# Side-chain chemistry at an antibody interface with a SoFic-like domain

A site that interleaves acidic, basic and aliphatic side chains poses an awkward problem: a binder must cover the nonpolar groups without stranding the neighbouring charges away from water or a partner. Here an antibody Fv faced such a surface, formed by helices and strands of a bacterial adenylyltransferase SoFic-like C-terminal domain-containing protein. All structures and binding outcomes were computed, and none was measured.

Target sequence: MLTAIETTAILASMEKAKSIIQEKAPKIYSKDLLEVIFQNVYCKIGFLEQAGIAKRQTAASYLQVLEGLGLLEVIKIGKENYYMNKSLLKILKS

Starting Fv: VH: QVQLQESGAELVRPGASVKLSCKASGYTDDDATENWVKQRPGQGLEWIGNIIPELEIANYNQKFKDKATLTVDKSSNTAYIQLSSPTSEDSAVYYCTRHEGAIEYWGQGTTLTVSA VL: DIQLTQSPALMSASPGEKVTMTCSASSSDLYIYWYQQKPRSSPKPWIYLTSNLASGVPARFSGSGSGTSYSLTISSMEAEDAATYYCQQTASTPRTFGGGTKLELK

A model of the two together, with the target as the first chain:
Amino acid sequence: MLTAIETTAILASMEKAKSIIQEKAPKIYSKDLLEVIFQNVYCKIGFLEQAGIAKRQTAASYLQVLEGLGLLEVIKIGKENYYMNKSLLKILKS
Amino acid sequence: QVQLQESGAELVRPGASVKLSCKASGYTDDDATENWVKQRPGQGLEWIGNIIPELEIANYNQKFKDKATLTVDKSSNTAYIQLSSPTSEDSAVYYCTRHEGAIEYWGQGTTLTVSA
Amino acid sequence: DIQLTQSPALMSASPGEKVTMTCSASSSDLYIYWYQQKPRSSPKPWIYLTSNLASGVPARFSGSGSGTSYSLTISSMEAEDAATYYCQQTASTPRTFGGGTKLELK
């Protein structure tokens, strides 16, 4: 259950992420992409595919860009890459 | 505006564990990631691993999994790398780096020499 | 591991010459980072996400590439550009660097 403070912080983080993507990588920006990366504390290539944002190769490229902009951090767990939303994790952990 | 200050040069005997530090100062972002990179004389750069200070989650290059341990002290914005059982192959310059958004900061490097 | 092969390993250029060095990857469709390193100094971020110049990098530098082939170009060599340049990928763990291209002033 999210508090009002957490909800406000998540919306602010989403707006900041939107601004960064629109400024630095406008070609990959979409509302759906922004929503997917904030839907869970992590995302994977398959999440972008399932949401219809991009095919596997292009989805991987998008996640590399988001990682390079500091919006996601890739962590390998077992043999799989997890793209962690550090800002969202911080909001929910606090 | 972030500055990374690494600990001073170290001379150690083989087998004597060593811990190097990297203190971040200036305006820092809580979402940062700290990396460690090794450079031996006459050789290129090797990524050792990284750590997300806020989560204290470390991710290692498998080559260094049994050699290096990455930790942080969040209260002092200091990251550490501990090297176990050093050998002459561990003699190198060790760099810390910090990623804040698209901006990447590098420390000045710490020279580690493992004596014969 | 993704292997990056830089070529040439060593090159020289006179002031004013165009310089191009390459980074070939064992995997395609990467975003490549470039670093400049001078003797007795730490590497400096130079280009990120293949084509974006890091802060303070002169406009004579550019980065490009796609597929498995990436390049760093200096449109007109200056004496201060003599350095070793490394490419890096972060698409796969471990993050890996190329072996470097040493650029000397002729």

Binder residues are marked HC (heavy chain) or LC (light chain), and unprefixed residues belong to the target. Numbering is sequential along each chain rather than by an antibody scheme. At each step, a script altered the running best, and the result was compared with that design.

## 1. HC D29P/T33E/A102E

The sequence containing HC D29P/T33E/A102E was predicted to bind far more loosely. HC T33 had hydrogen-bonded to E73 and K86, HC A102 had rested against L69, and HC D29 had lacked a stable partner. The variant could not be placed reliably. Repulsion between HC E33 and E73 was plausible, but no substitution was isolated.

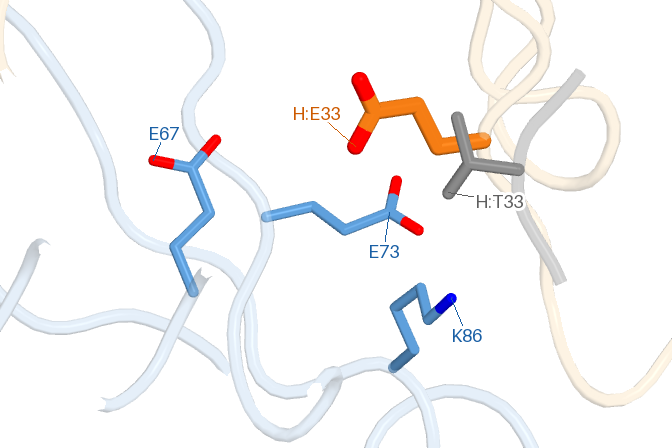
HC T33E beside E67, E73 and K86, with the old side chain gray, the new one orange and target residues blue. Here and below, any dashes link polar atoms that lie close in one sampled model; the text follows the consensus of the predictions, so the two can differ.

## 2. HC T33V and LC D29H/Y48L

With HC T33V and LC D29H/Y48L, affinity was expected to fall sharply. Valine lacked the hydroxyl that HC T33 had offered E73 and K86. LC D29 had hydrogen-bonded to Q57, while framework residue LC Y48 had only grazed K24. No dependable complex emerged to distinguish their effects.

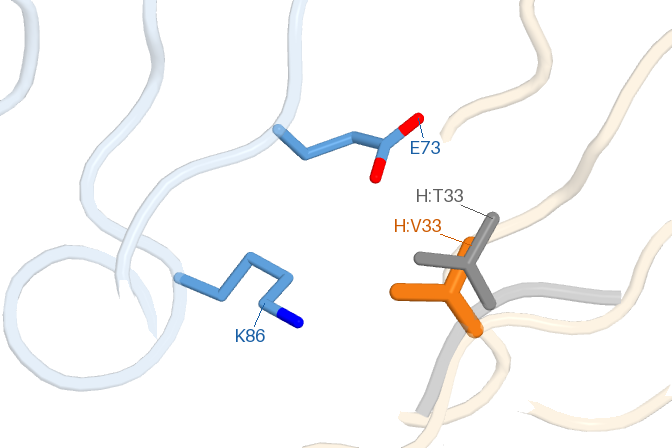
HC T33V with target E73 and K86.

## 3. HC E54D

The HC E54D substitution boosted predicted affinity and was carried forward. This CDR-H2 residue kept its packing against K90 and its backbone hydrogen bond to K93, and gained a salt bridge to K90. The shorter side chain probably positioned its carboxylate better, outweighing the loss of I75 contacts from HC I52 and HC I57.

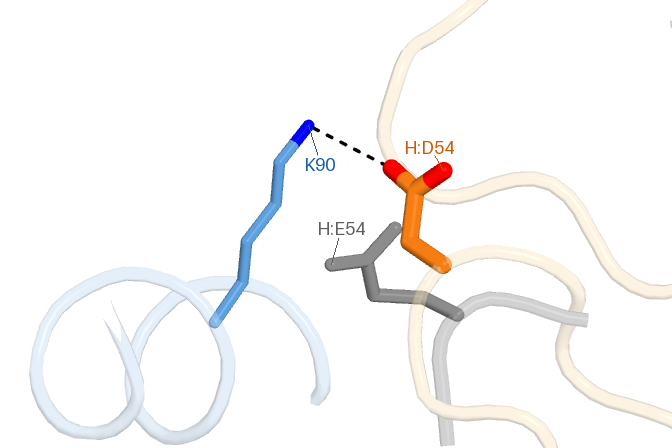
HC E54D with target K90.

## 4. HC I57F and LC L49H/S92G

The prediction classed HC I57F with LC L49H/S92G as strongly affinity-reducing. LC L49 had lain against G68, whereas HC I57 and LC S92 had merely brushed L89 and N81, respectively. A polar imidazole may have suited the helix surface poorly, but the variant's binding geometry was too uncertain to tell.

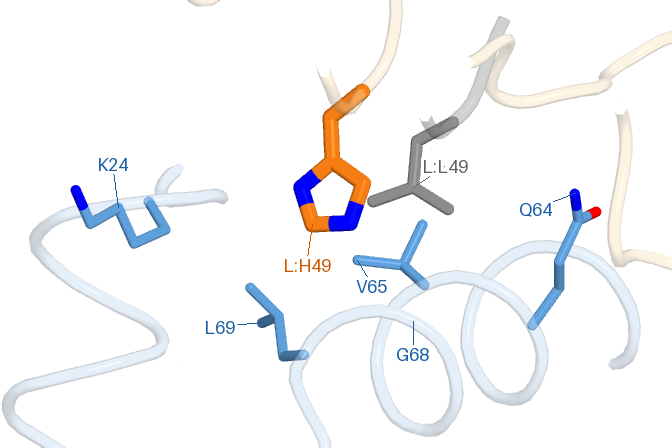
LC L49H with target K24, Q64, V65, G68 and L69.

## 5. HC E100D

When HC E100D entered the running best, modelled binding declined steeply. Neither acid made lasting contact with the target. Elsewhere, HC I52 regained I75, but the hydrogen bonds from HC T33 to K86 and HC N50 to E73 disappeared, suggesting that this CDR-H3 position supported the interface indirectly.

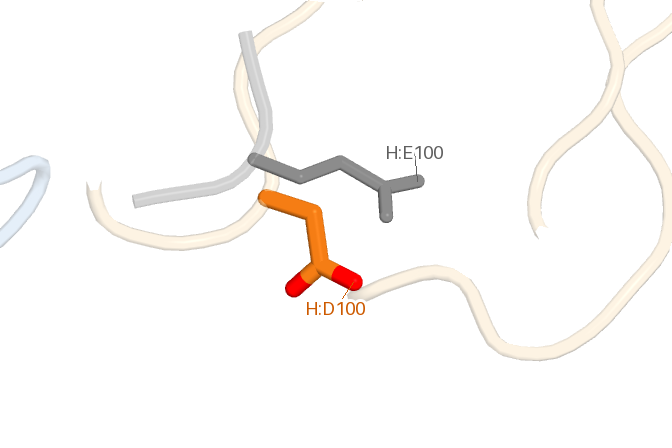
HC E100D, with no target residue near enough to draw.

## 6. HC I52L

The sequence containing HC I52L was predicted to bind more loosely. Isoleucine in CDR-H2 had contacted E73 and K86; leucine kept E73 but exchanged K86 for I75 and M84. These contacts did not readily explain the decline, although β-branching may have fitted the loop better.

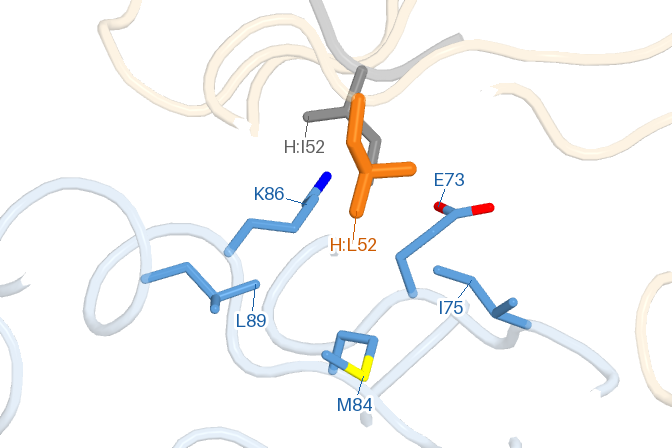
HC I52L with target E73, I75, M84, K86 and L89.

## 7. HC G101L

With HC G101L, affinity was expected to decrease. Glycine in CDR-H3 had skimmed G68, L69 and G70, whereas leucine reached K16, I20 and L71. Meanwhile HC N59 parted from I75 and LC L49 from G68, so the added packing may have come at a cost elsewhere.

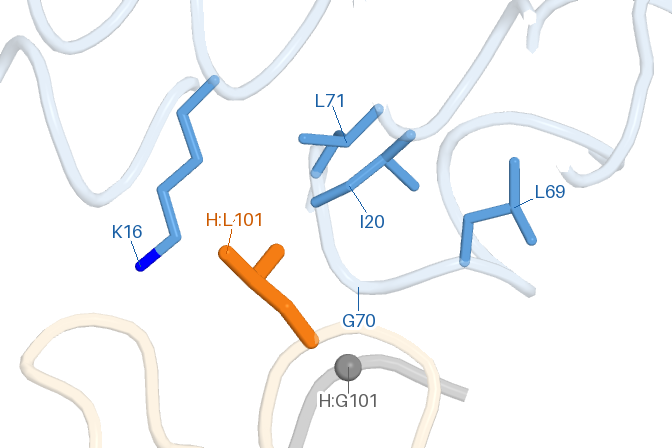
HC G101L with target K16, I20, L69, G70 and L71.

## 8. HC A32D

The HC A32D substitution severely compromised predicted affinity. Alanine had made only glancing contact with K86, and the variant yielded no trustworthy bound arrangement. Despite the nearby lysine, another carboxylate may have been costly in an already acidic CDR-H1.

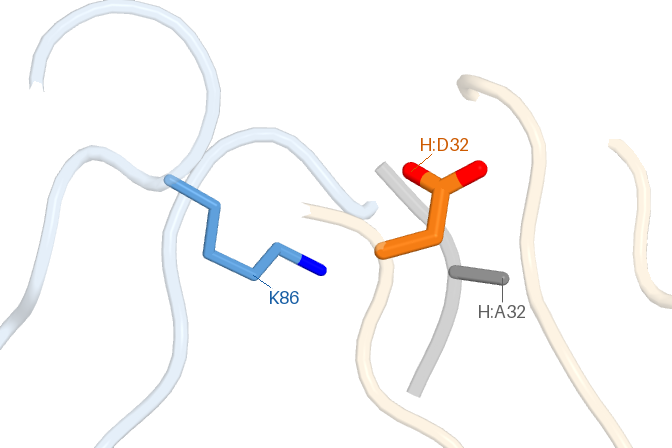
HC A32D with target K86.

## 9. HC D31E/I57V and LC A91V

HC D31E/I57V with LC A91V was computed to be strongly affinity-reducing. HC D31 had contacted S87 and LC A91 had contacted Q64, with backbone hydrogen bonds to K86 and Y83, respectively; HC I57 had scarcely reached L89. Without a reliable model of the new complex, the cause remained unresolved.

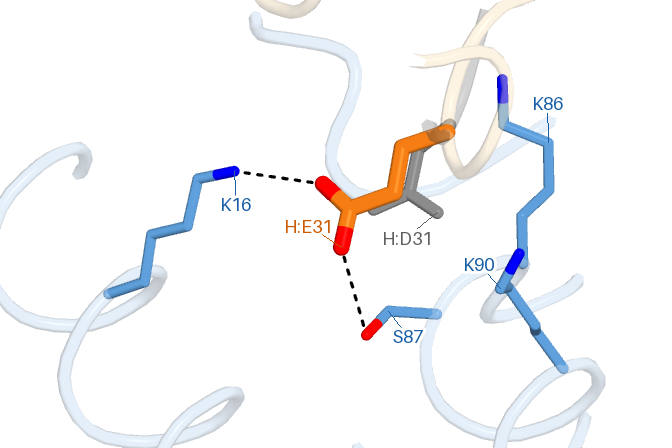
HC D31E with target K16, K86, S87 and K90.

## 10. LC T93S

When LC T93S was introduced, predicted binding improved, giving a new running best. Threonine in CDR-L3 had only grazed V74, K76 and N81. Serine settled against I75 and K76 and formed backbone hydrogen bonds to K76 and N81, while LC S92 also bonded to N81. Removing the methyl group probably let the loop approach the strands more closely.

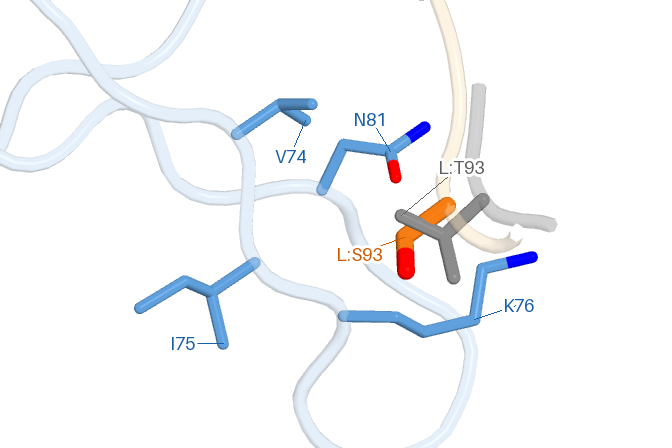
LC T93S with target V74, I75, K76 and N81.

## 11. LC S93L

The sequence containing LC S93L was predicted to bind far more loosely. Leucine touched V74 and K76 but lost the backbone hydrogen bonds to K76 and N81, and HC N50 lost its bond to E73. Together with the threonine result, this suggested that a small side chain fitted best.

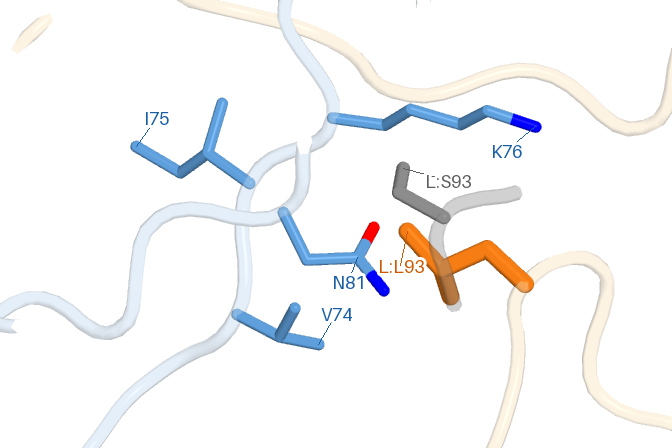
LC S93L with target V74, I75, K76 and N81.

## 12. HC T33S and LC L30I/Y33F

With HC T33S and LC L30I/Y33F, affinity was expected to drop greatly. HC S33 still hydrogen-bonded to E73 but lost its packing there and its bond to K86. LC I30 and LC F33 firmed up marginal contacts with Q64 and G68, respectively, while HC L55 released K90 and K93. The losses apparently dominated, though no single substitution could be blamed.

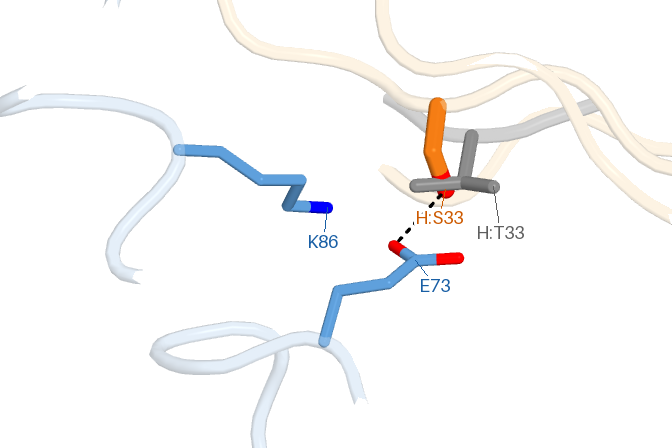
HC T33S with target E73 and K86.

## 13. HC H99R and LC D29N/T90S

Together, HC H99R and LC D29N/T90S boosted predicted affinity and were retained. Where histidine had lacked a steady partner, HC R99 formed a salt bridge with E67 and hydrogen bonds to the backbone of E67 and G68. LC N29 stayed against Q57 without the former hydrogen bond, and LC S90 lost the bond to E67. Arginine's reach and charge offered a likely explanation, although it was not tested alone.

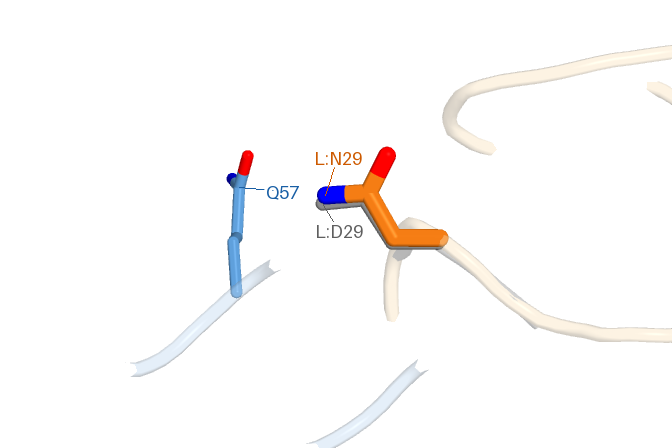
LC D29N with target Q57.

## 14. HC D30N/G101D/A102F

The prediction classed HC D30N/G101D/A102F as affinity-reducing. HC D101 gained a salt bridge to K16 and contact with I20, and HC F102 added K24 to its L69 contact. However, HC N30 forfeited the salt bridge to K90, and backbone hydrogen bonds linking HC D31 to K86 and HC R99 to G68 vanished. These losses may have outweighed the gains.

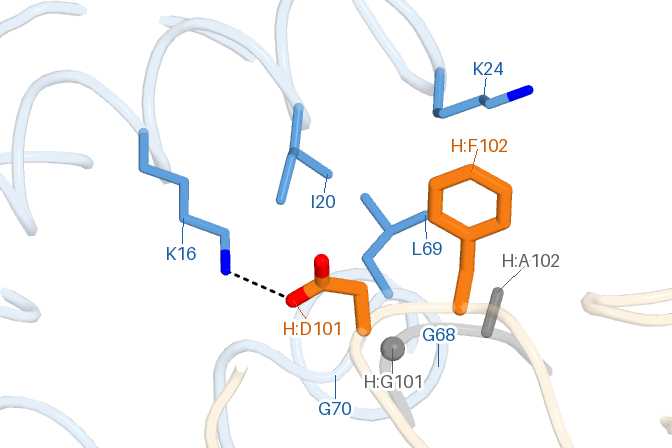
HC G101D/A102F with target K16, I20, K24, G68, L69 and G70.

## 15. LC L30N/Y31W/A91N

When LC L30N/Y31W/A91N entered the running best, modelled binding declined sharply. LC N30 gained a hydrogen bond to Q64, and LC N91 preserved alanine's contacts. LC W31 still covered Q64 and V65, but bonded to the backbone of S61 and lost both its S61 packing and its backbone hydrogen bond to Q64. The larger ring may have fitted the helix less well, though the accompanying substitutions could have contributed.

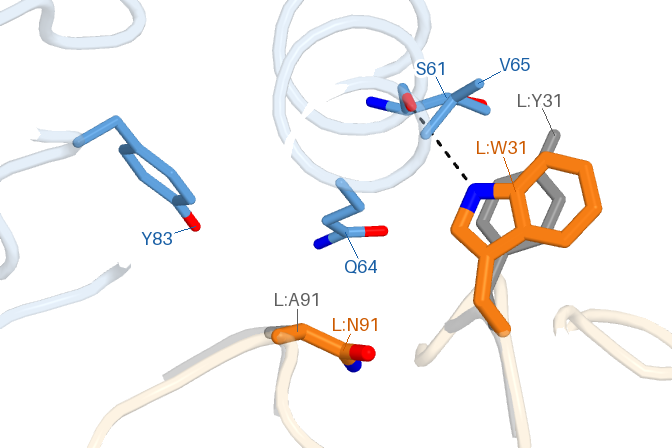
LC Y31W/A91N with target S61, Q64, V65 and Y83.

## 16. HC T33P/G101Y and LC S92G

The sequence containing HC T33P/G101Y and LC S92G was predicted to bind more tightly and became the running best. HC Y101 lay against K16, I20 and L71 and formed a main-chain hydrogen bond with L69. HC P33 gave up the bonds to E73 and K86, LC G92 the bond to N81, and HC D30 its salt bridge to K90. HC E34 now paired with K86, despite approaching the like-charged E73.

Because leucine at HC 101 had reached the same patch without benefit, coverage alone seemed insufficient. The aromatic ring, a rearranged CDR-H1 or a more flexible CDR-L3 could each have helped.

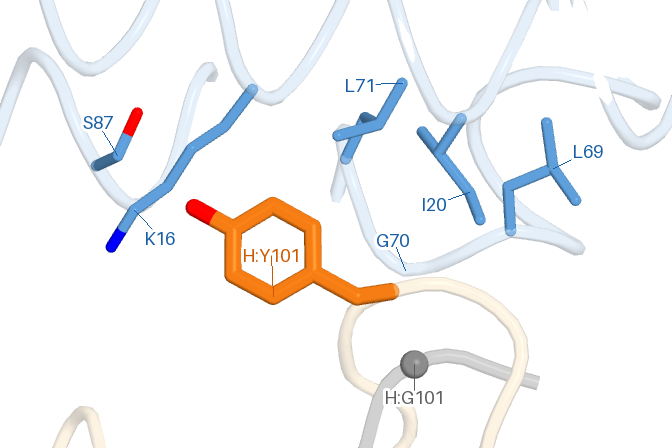
HC G101Y with target K16, I20, L69, G70, L71 and S87.

## 17. HC E34N and LC L30Q/Y31N

With HC E34N and LC L30Q/Y31N, affinity was expected to fall steeply. HC N34 lost the salt bridge to K86, while LC N31 retained only the backbone hydrogen bond to Q64, surrendering tyrosine's helix packing and bond to S61. LC 30 remained peripheral. Losing either the charge or the ring could have accounted for the result.

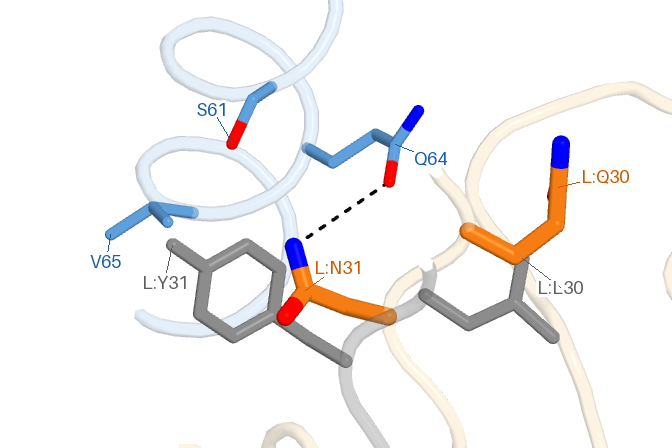
LC L30Q/Y31N with target S61, Q64 and V65.

## 18. HC N35A/L55Y and LC L30F

Together, HC N35A/L55Y and LC L30F severely compromised predicted affinity. HC A35 could not keep asparagine's hydrogen bond to E73. The aromatic residues found no new partners: HC Y55 still met L89, and LC F30 only brushed Q64. The lost bond was a plausible cause, although HC D54 also parted from K90 and LC S93 lost its backbone bond to N81.

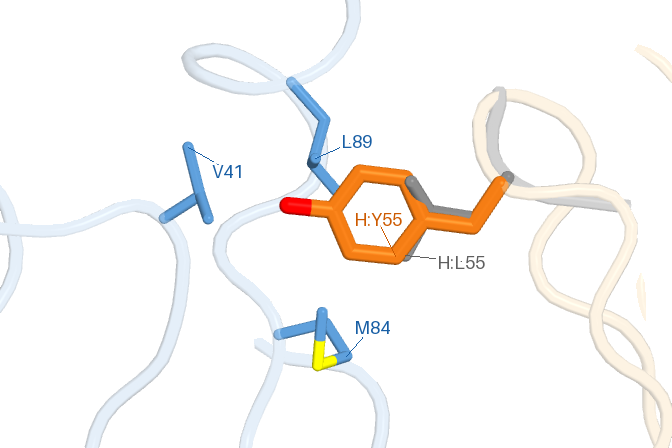
HC L55Y with target V41, M84 and L89.

## The resulting design and the preferences of the site

The overall best design arose at step 16 and carried HC T33P/E54D/H99R/G101Y and LC D29N/T90S/S92G/T93S. It was predicted to bind far better than the starting Fv, with a confidently modelled interface.

Final Fv: VH: QVQLQESGAELVRPGASVKLSCKASGYTDDDAPENWVKQRPGQGLEWIGNIIPDLEIANYNQKFKDKATLTVDKSSNTAYIQLSSPTSEDSAVYYCTRREYAIEYWGQGTTLTVSA VL: DIQLTQSPALMSASPGEKVTMTCSASSSNLYIYWYQQKPRSSPKPWIYLTSNLASGVPARFSGSGSGTSYSLTISSMEAEDAATYYCQQSAGSPRTFGGGTKLELK

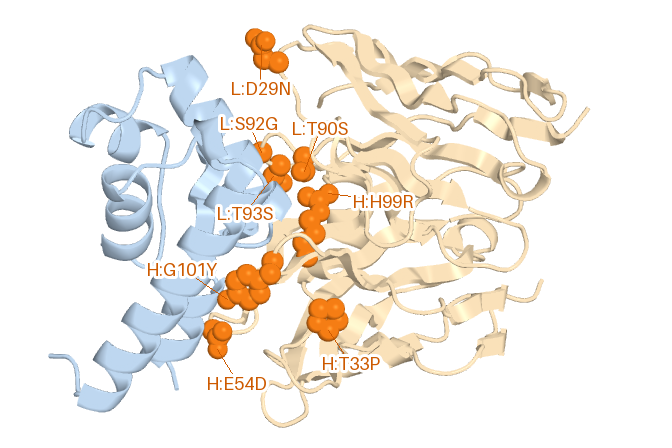
The final complex, with the target pale blue, the binder pale orange and side chains differing from the start as orange spheres.

The predictions favored complementary partners for the target's central charges: HC R99 and LC R95 at E67, LC R95 and the amides of HC N35 and HC N50 at E73, and acidic HC E34 at K86. Around these, they favored tyrosine at LC 31 against the S61–V65 helix and at HC 101 over K16, I20 and L71. These assignments rested on modelled contacts and combined substitutions.

Single substitutions gave firmer support for a short acid at HC 54 near K90, a small serine at LC 93 against the strands, and keeping HC I52 and HC E100. They argued against aspartate at HC 32, bulk at LC 93 and leucine at HC 101. More generally, the predictions disfavored several designs that gained local contacts while losing others, so added packing had to be judged across the whole interface.